# A minibinder against the GspE N-terminal domain

The binder covers a largely hydrophobic surface of its target, a type II secretion system protein GspE N-terminal domain-containing protein from an Omnitrophica bacterium. The site takes in a loop rich in aromatic residues, the neighbouring helix and strands, and the target's N-terminus.

Target sequence: MVYSRREIISKKQLFGQILLKRGLITDEQLRDALEAQKKYGGVLGEILVKLGYLTERDVVVALIVQCGFPYIAVNKYDIDPKVLTLLSEEKAKQFNAIPLDKVGDVLSVVMANPLDIATIEEIEKITNCKVATFIATKTEIEEAIKRCYSKKE

Starting binder, 64 residues: FSDEELKEHYKQYLSQLVEEVENIDPEEFRKMMNEEFDKAESIADAIFVFIKLFRIVLKKIAKQ

In silico complex, binder last:
């Protein structure tokens, strides 16, 4: 279930259709979100949340159930400080991501948007690691960043 | 997620993952996995068990 870039691209292209198939949004709601995305940019899931059509939890559940990303309740786990140093607090906030664990050249990262290939590629470049992606809500990740990085100064 | 829902989520994920790994006997892994998750008494324990087992899988993949 560790996904290649090609598999992530495929899942990204199908995400809107997955939401429709699950009955989480209507055709009209998806069209509204796609129009907003075209006009203002942004990530489809976040746009749907901002428009009030989905909650953060709804987006996460869809990514877990339909796309197969493992969920980590990252607020409830103490991350090894040595792992945290691989990605600066500034980058963690920018990417909505927090490093979880490292084994060899594989870095496990908890992300709010695990379908964001560009961000994954930037993390791989910065850390010189292959990234395995996990998911938590944006709120959980923000809270984890505050807790984990504020103690290391 | 409740403790039990999270454990089941992790067990399902790991079970599917090890079927794709040549160096792992799926039945031996599932036995160990069930024993480890049975010992977990909290959400934090369940996450720790998951990370421990995921490390084992990653190390086995590296040897392929």
């Amino acid at each position: 279930m560790v996904y290649s870039r090609r598999e992530i691209i495929s899942k990204k292209q199908l995400f809107g259709q997955i939401l429709l198939k699950r009955g989480l949004i209507t055709d009209e709601q998806l069209r509204d979100a796609l129009e907003a995305q075209k006009k203002y940019g942004g990530v489809l899931g976040e746009i749907l949340v901002k428009l009030g059509y989905l909650t953060e939890r709804d987006v996460v559940v869809a990514l877990i159930v339909q796309c197969g990303f493992p969920y980590i309740a990252v607020n409830k786990y103490d991350i090894d400080p040595k792992v945290l140093t691989l990605l600066s607090e500034e980058k963690a906030k920018q990417f909505n991501a927090i490093p979880l664990d490292k084994v060899g050249d594989v870095l496990s990262v908890v992300m709010a948007n695990p379908l964001d290939i560009a961000t994954i590629e930037e993390i791989e470049k910065i850390t010189n690691c292959k990234v395995a992606t996990f998911i938590a809500t944006k709120t959980e990740i923000e809270e984890a960043i505050k807790r984990c990085y504020s103690k290391k100064e | 997620f409740s403790d039990e829902e999270l454990k089941e989520h992790y067990k399902q994920y790991l079970s599917q993952l090890v079927e794709e790994v040549e160096n792992i006997d799926p039945e031996e892994f599932r036995k160990m996995m069930n024993e480890e998750f049975d010992k977990a008494e909290s959400i934090a324990d369940a996450i720790f068990v998951f990370i421990k087992l995921f490390r084992i899988v990653l190390k086995k993949i590296a040897k392929q």

All structures and outcomes here are predictions, with no affinity measurements behind them. Each round applies one or two script-chosen swaps to the working design, the best binder so far, and compares the result with it.

## Round 1: Phe1Gln

Phe1Gln is predicted to destabilize the complex and is dropped. At the binder's N-terminus, phenylalanine rests against target Ile64 and Tyr71, whereas glutamine only grazes Tyr71. A polar amide probably covers this greasy patch poorly, and a new contact between binder Leu17 and target Met1 does not compensate.

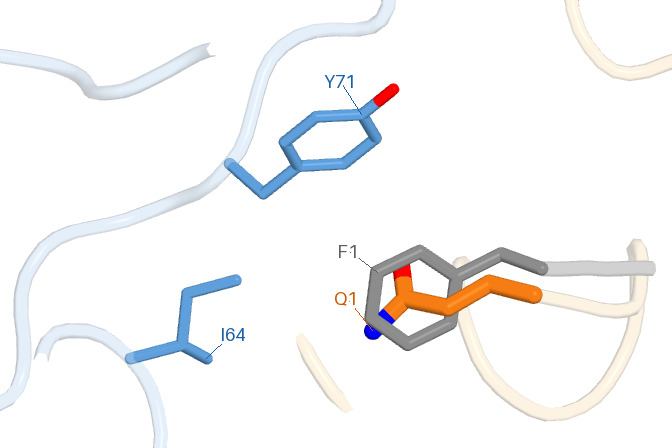
Phe1Gln, with the old side chain in gray, the new one in orange, and target Ile64 and Tyr71 in blue. In every panel, a dashed line is a polar contact in that particular model; the text counts only contacts that most of the models share.

## Round 2: Tyr13Gln+Leu58Val

Together, Tyr13Gln+Leu58Val are predicted to destabilize the complex greatly, so neither stays. Tyr13 in helix 1 lies against target Met1 and Pro70, while Leu58 in helix 3 meets target Val103 and Val106. The variant cannot be placed reliably on the target. Both swaps remove nonpolar surface, but this round cannot divide the blame.

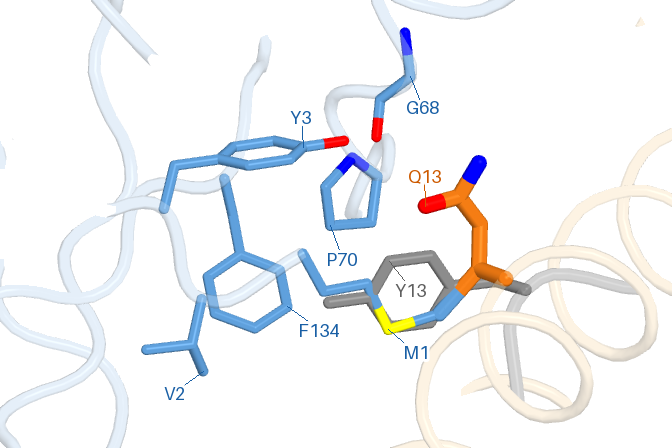
Tyr13Gln near target Met1, Tyr3, Pro70 and Phe134.

## Round 3: Tyr13Gln

Alone, Tyr13Gln is also predicted to destabilize the complex and is discarded. The binding arrangement is again uncertain, but glutamine plausibly cannot replace a flat ring against target Pro70. The penalty is smaller than in round 2, suggesting that Leu58Val adds harm there.

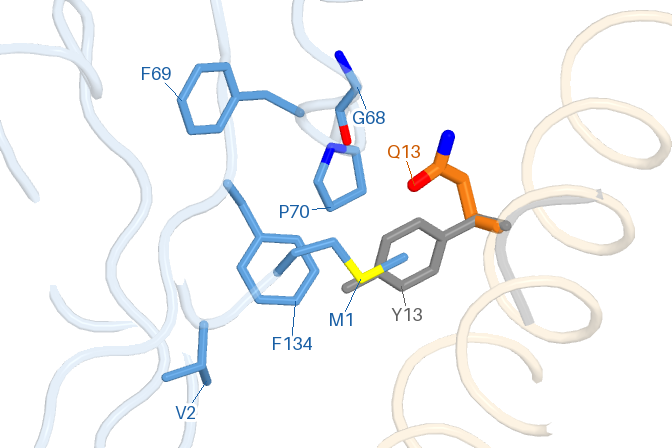
Tyr13Gln near target Met1, Val2, Phe69 and Pro70.

## Round 4: Ile47Gln

Ile47Gln is predicted to stabilize the complex and enters the working design. In helix 3, isoleucine touches target Ile72, Ala73 and Tyr77. Glutamine gives up Tyr77, keeps the others and hydrogen-bonds to the Ala73 backbone. Its amide has a polar partner here, which may explain the gain.

Other contacts shift too. Binder His9 moves its hydrogen bond from the backbone of target Tyr71 to that of Phe69 and meets target Gly68, while binder Ile51 reaches target Ile72. Binder Tyr10 and Ile43 leave target Ile72 and Lys76, respectively.

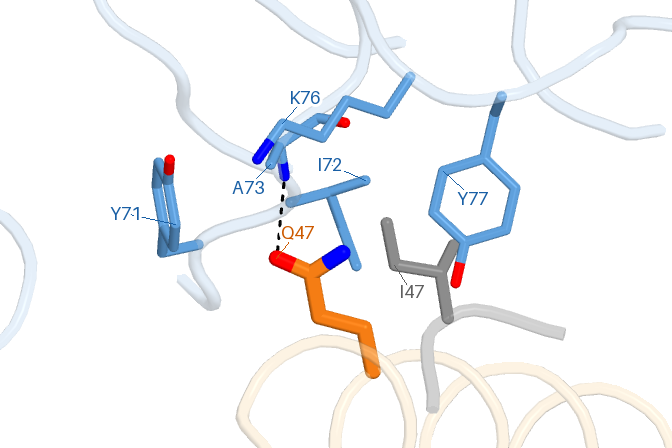
Ile47Gln beside target Ile72, Ala73 and Tyr77.

## Round 5: Lys63Ala

With Lys63Ala, predicted stability is essentially unchanged, and lysine stays. Neither side chain makes lasting contact with the target from this end of helix 3. Binder His9 loses its contacts with target Gly68 and Phe69, at no evident cost.

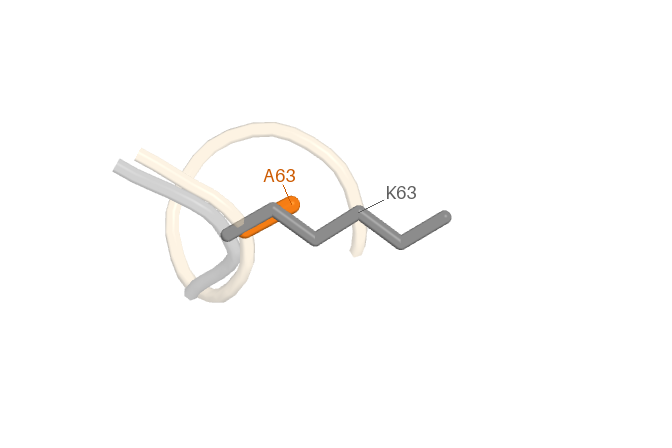
Lys63Ala, with no target residue near enough to draw.

## Round 6: His9Tyr

His9Tyr is predicted to destabilize the complex severely and is rejected. In helix 1, both residues touch target Ile64 and hydrogen-bond to the Phe69 backbone, but tyrosine leans on target Pro70 instead of Gly68. Binder Leu6 loses target Tyr71 and binder Phe50 loses target Ile72, although binder Ile51 gains target Phe134. The larger ring may unsettle the surrounding fit.

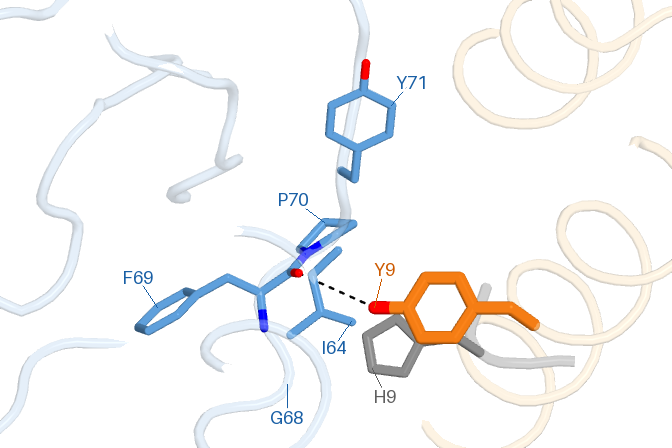
His9Tyr among target Ile64, Gly68, Phe69 and Pro70.

## Round 7: Tyr10Lys

A large destabilization is predicted for Tyr10Lys, so tyrosine remains. From helix 1, it sits against target Pro70 and hydrogen-bonds to the target's Tyr71 backbone. The lysine variant has no dependable placement. A flexible, charged chain is probably a poor substitute for a ring that supplies both nonpolar contact and a well-positioned hydroxyl.

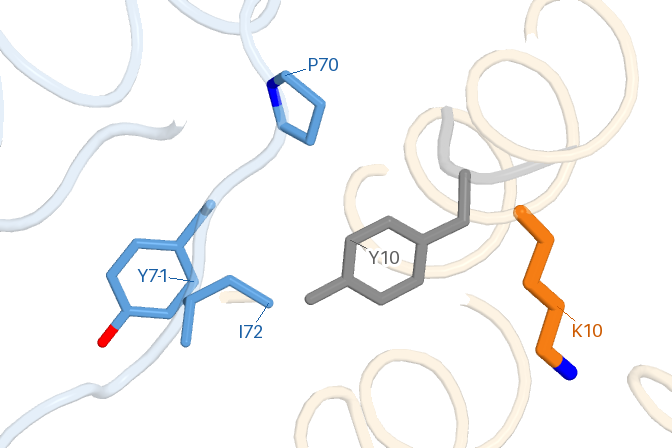
Tyr10Lys, overlaid on the earlier design's pose, with target Pro70, Tyr71 and Ile72.

## Round 8: Gln16Ser

Gln16Ser is predicted to leave the complex about as stable as before and is not adopted. Glutamine in helix 1 only brushes target Tyr3, and the shorter serine makes no persistent contact. There seems to be little to lose here.

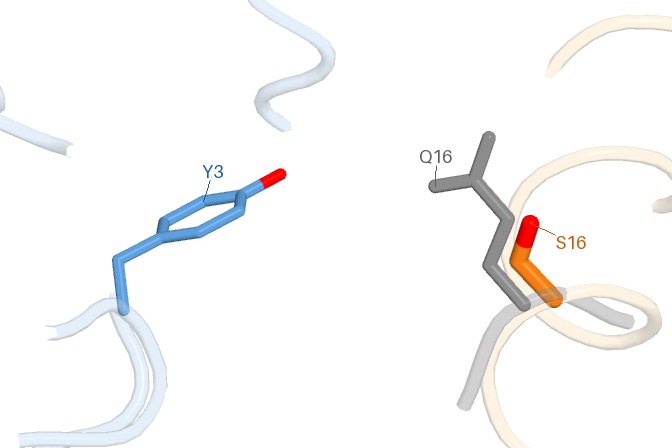
Gln16Ser near target Tyr3.

## Round 9: Leu17Ile+Ile51Gly

The pair Leu17Ile+Ile51Gly is predicted to destabilize the complex strongly and is dropped. Either residue at position 17 in helix 1 merely skims target Val2. In helix 3, glycine gives up Ile51's contacts with target Ile72 and Tyr77, and binder Phe54 also loses target Ala132. Glycine removes a hydrophobic side chain and tends to weaken helices, making it the likelier cause, though it is not tested alone.

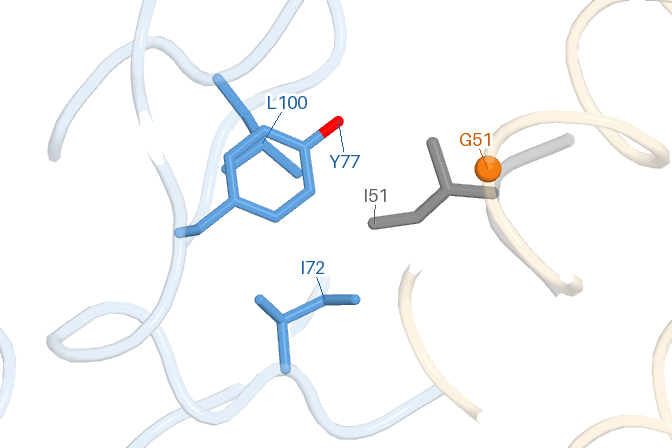
Ile51Gly facing target Ile72, Tyr77 and Leu100.

## Round 10: Ile51Val

Ile51Val is predicted to destabilize the complex, and isoleucine stays. Valine, one carbon smaller, still meets target Tyr77 but no longer reaches Ile72. The position appears to need enough length to bridge them.

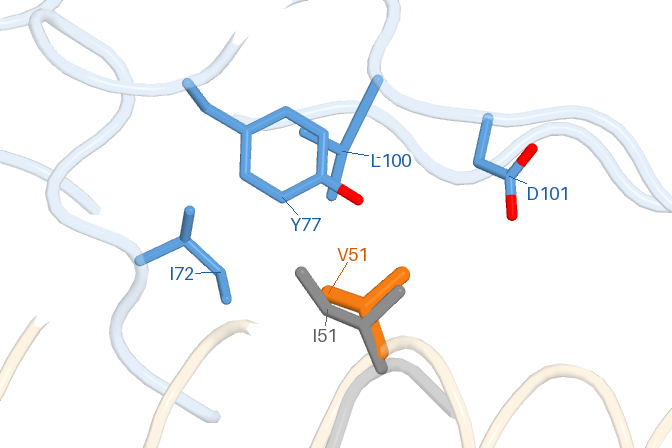
Ile51Val facing target Ile72, Tyr77, Leu100 and Asp101.

## Round 11: Leu6Lys+Phe50Ile

The prediction for Leu6Lys+Phe50Ile is a much less stable complex, so both are discarded. Lysine in helix 1 preserves leucine's contact with target Tyr71, though it brings charge to a nonpolar patch. In helix 3, Phe50 spans target Pro70, Ile72 and Phe134, whereas isoleucine loses Pro70 and scarcely reaches the others. Either swap could contribute.

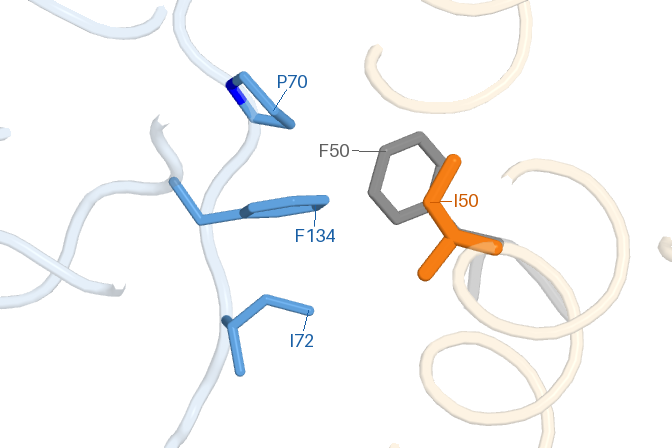
Phe50Ile beside target Pro70, Ile72 and Phe134.

## Round 12: Phe50Tyr

Phe50Tyr is predicted to destabilize the complex sharply and is not kept. Tyrosine retains target Pro70 and Phe134 but loses Ile72, while binder Ile51 gains target Phe134. These modest shifts do not explain so large a penalty. One possibility is the cost of burying a hydroxyl among nonpolar side chains.

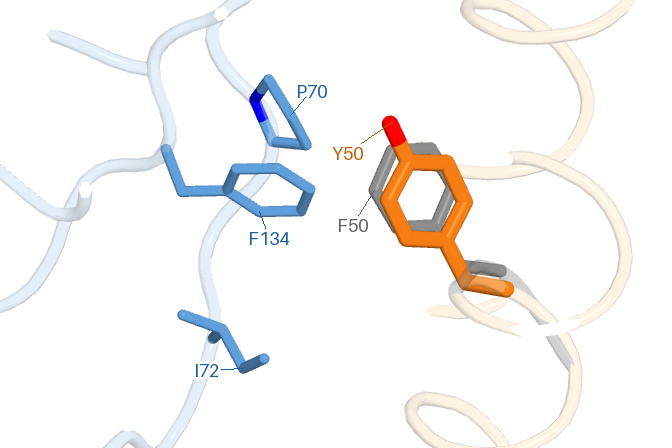
Phe50Tyr beside target Pro70, Ile72 and Phe134.

## Round 13: Phe50Leu+Leu58Ile

Phe50Leu+Leu58Ile is predicted to stabilize the complex, and both swaps join the working design. Leu50 keeps target Pro70 while giving up Ile72 and Phe134. Ile58 retains target Val103 and Val106 and adds Tyr3. Nearby, binder Lys59 gains target Val103, and binder Ile61 gains target Met1.

Both positions stay hydrophobic, and their new shapes may seat the end of helix 3 better. Neither swap is tested alone, so the credit belongs to the pair.

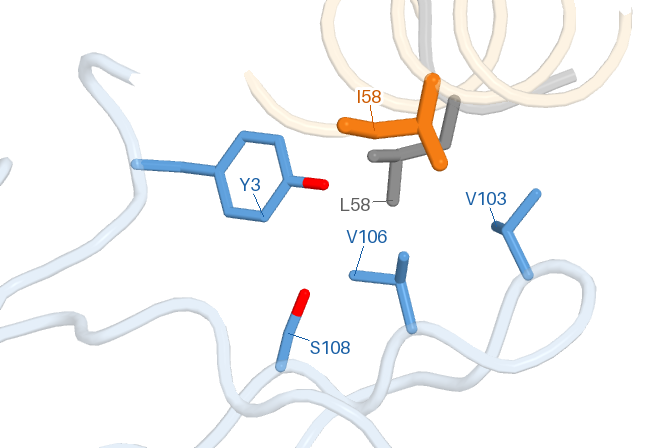
Leu58Ile among target Tyr3, Val103, Val106 and Ser108.

## Round 14: Phe1Met

A more stable complex is predicted with Phe1Met, which is carried forward. By now, phenylalanine lies against target Val61 and Ile64. Methionine keeps Ile64, and its backbone hydrogen-bonds to target Arg57. Flexible like the glutamine of round 1 but nonpolar, it may preserve hydrophobic contact while letting the terminus settle into that bond.

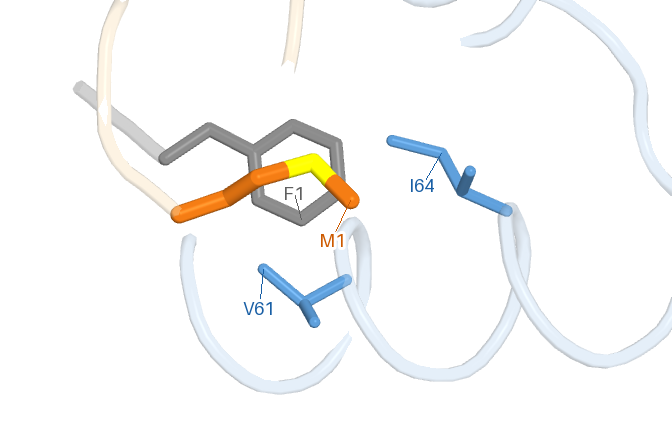
Phe1Met beside target Val61 and Ile64.

## Round 15: Ile51Val

On the updated working design, Ile51Val is predicted to destabilize the complex greatly and is again rejected. Valine keeps target Tyr77 and loses Ile72, as before. This time, binder Met1 also loses its hydrogen bond to target Arg57, binder Glu20 its bond to the target's Val2 backbone, and binder Leu17 its contact with target Tyr3. This wider loosening may account for the heavier penalty.

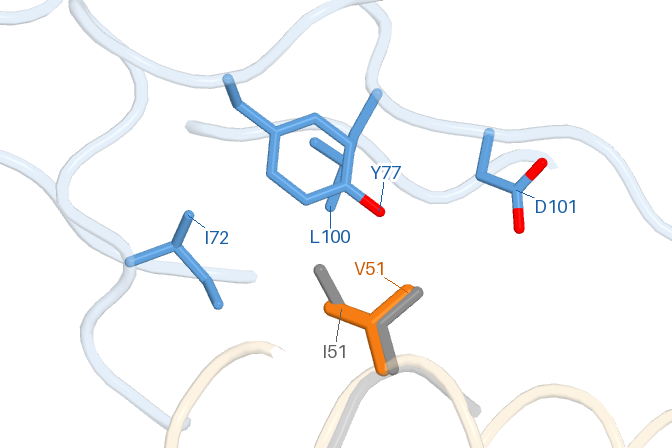
Ile51Val with target Ile72, Tyr77, Leu100 and Asp101.

## Round 16: Tyr10Arg+Leu17Phe

Severe destabilization is predicted for Tyr10Arg+Leu17Phe, and the working design stands. Beforehand, Tyr10 engages target Pro70 and the Tyr71 backbone, and Leu17 lies against target Val2 and Tyr3. The variant's position is too uncertain to assign contacts. The result echoes round 7, where a positive charge also replaces Tyr10, but the bulkier Phe17 may share the blame.

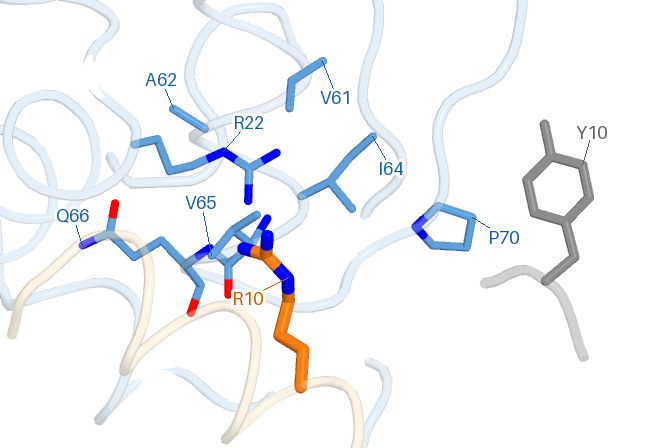
Tyr10Arg, overlaid on the earlier design's pose, with target residues including Val61, Ile64, Val65 and Pro70.

## Round 17: Leu6Trp

Leu6Trp is predicted to destabilize the complex strongly, so leucine stays. Tryptophan keeps the contact with target Tyr71 and adds Ile64. However, binder Met1 loses both target Ile64 and its bond to Arg57, and binder His9 loses a hydrogen bond to the target's Gly68 backbone. The bulky indole seems to gain its contact by displacing its neighbours.

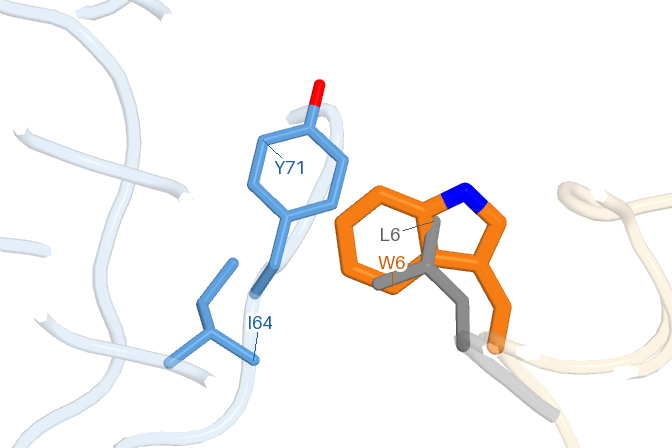
Leu6Trp beside target Ile64 and Tyr71.

## Phe1Met+Ile47Gln+Phe50Leu+Leu58Ile

The best design overall carries these four swaps and is predicted to form a far more stable complex than the starting binder, with a confidently modelled interface.

Final sequence: MSDEELKEHYKQYLSQLVEEVENIDPEEFRKMMNEEFDKAESIADAQFVLIKLFRIVIKKIAKQ

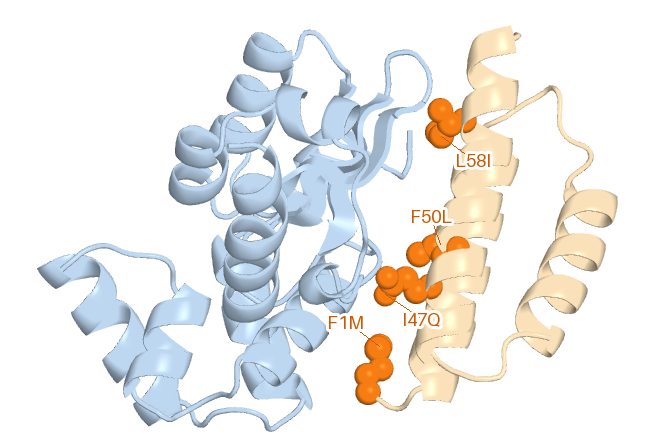
The whole final complex, with the target in pale blue, the binder in pale orange and the side chains that differ from the start as orange spheres.

## What this target wants from a binder

Along the binder's N-terminus and helix 1, the predictions favor a flexible, nonpolar Met1 against target Ile64, moderately sized Leu6 and His9, and tyrosines at positions 10 and 13 around target Pro70. Polar groups suit places where they can hydrogen-bond to the target's backbone: binder His9 to Gly68, Tyr10 to Tyr71, Glu20 to Val2 and, from helix 3, Gln47 to Ala73.

Elsewhere in helix 3, they favor closely fitted hydrophobic side chains, with Ile51 bridging target Ile72 and Tyr77, and Leu50 paired with Ile58. Binder Phe54 covers target Tyr3, Ala132 and Phe134, and binder Arg55 forms a salt bridge with target Asp101, though no swap tests either.

The predictions argue against glutamine at binder positions 1 and 13, larger rings at 6 and 9, a positive charge at 10, tyrosine at 50 and a shorter side chain at 51.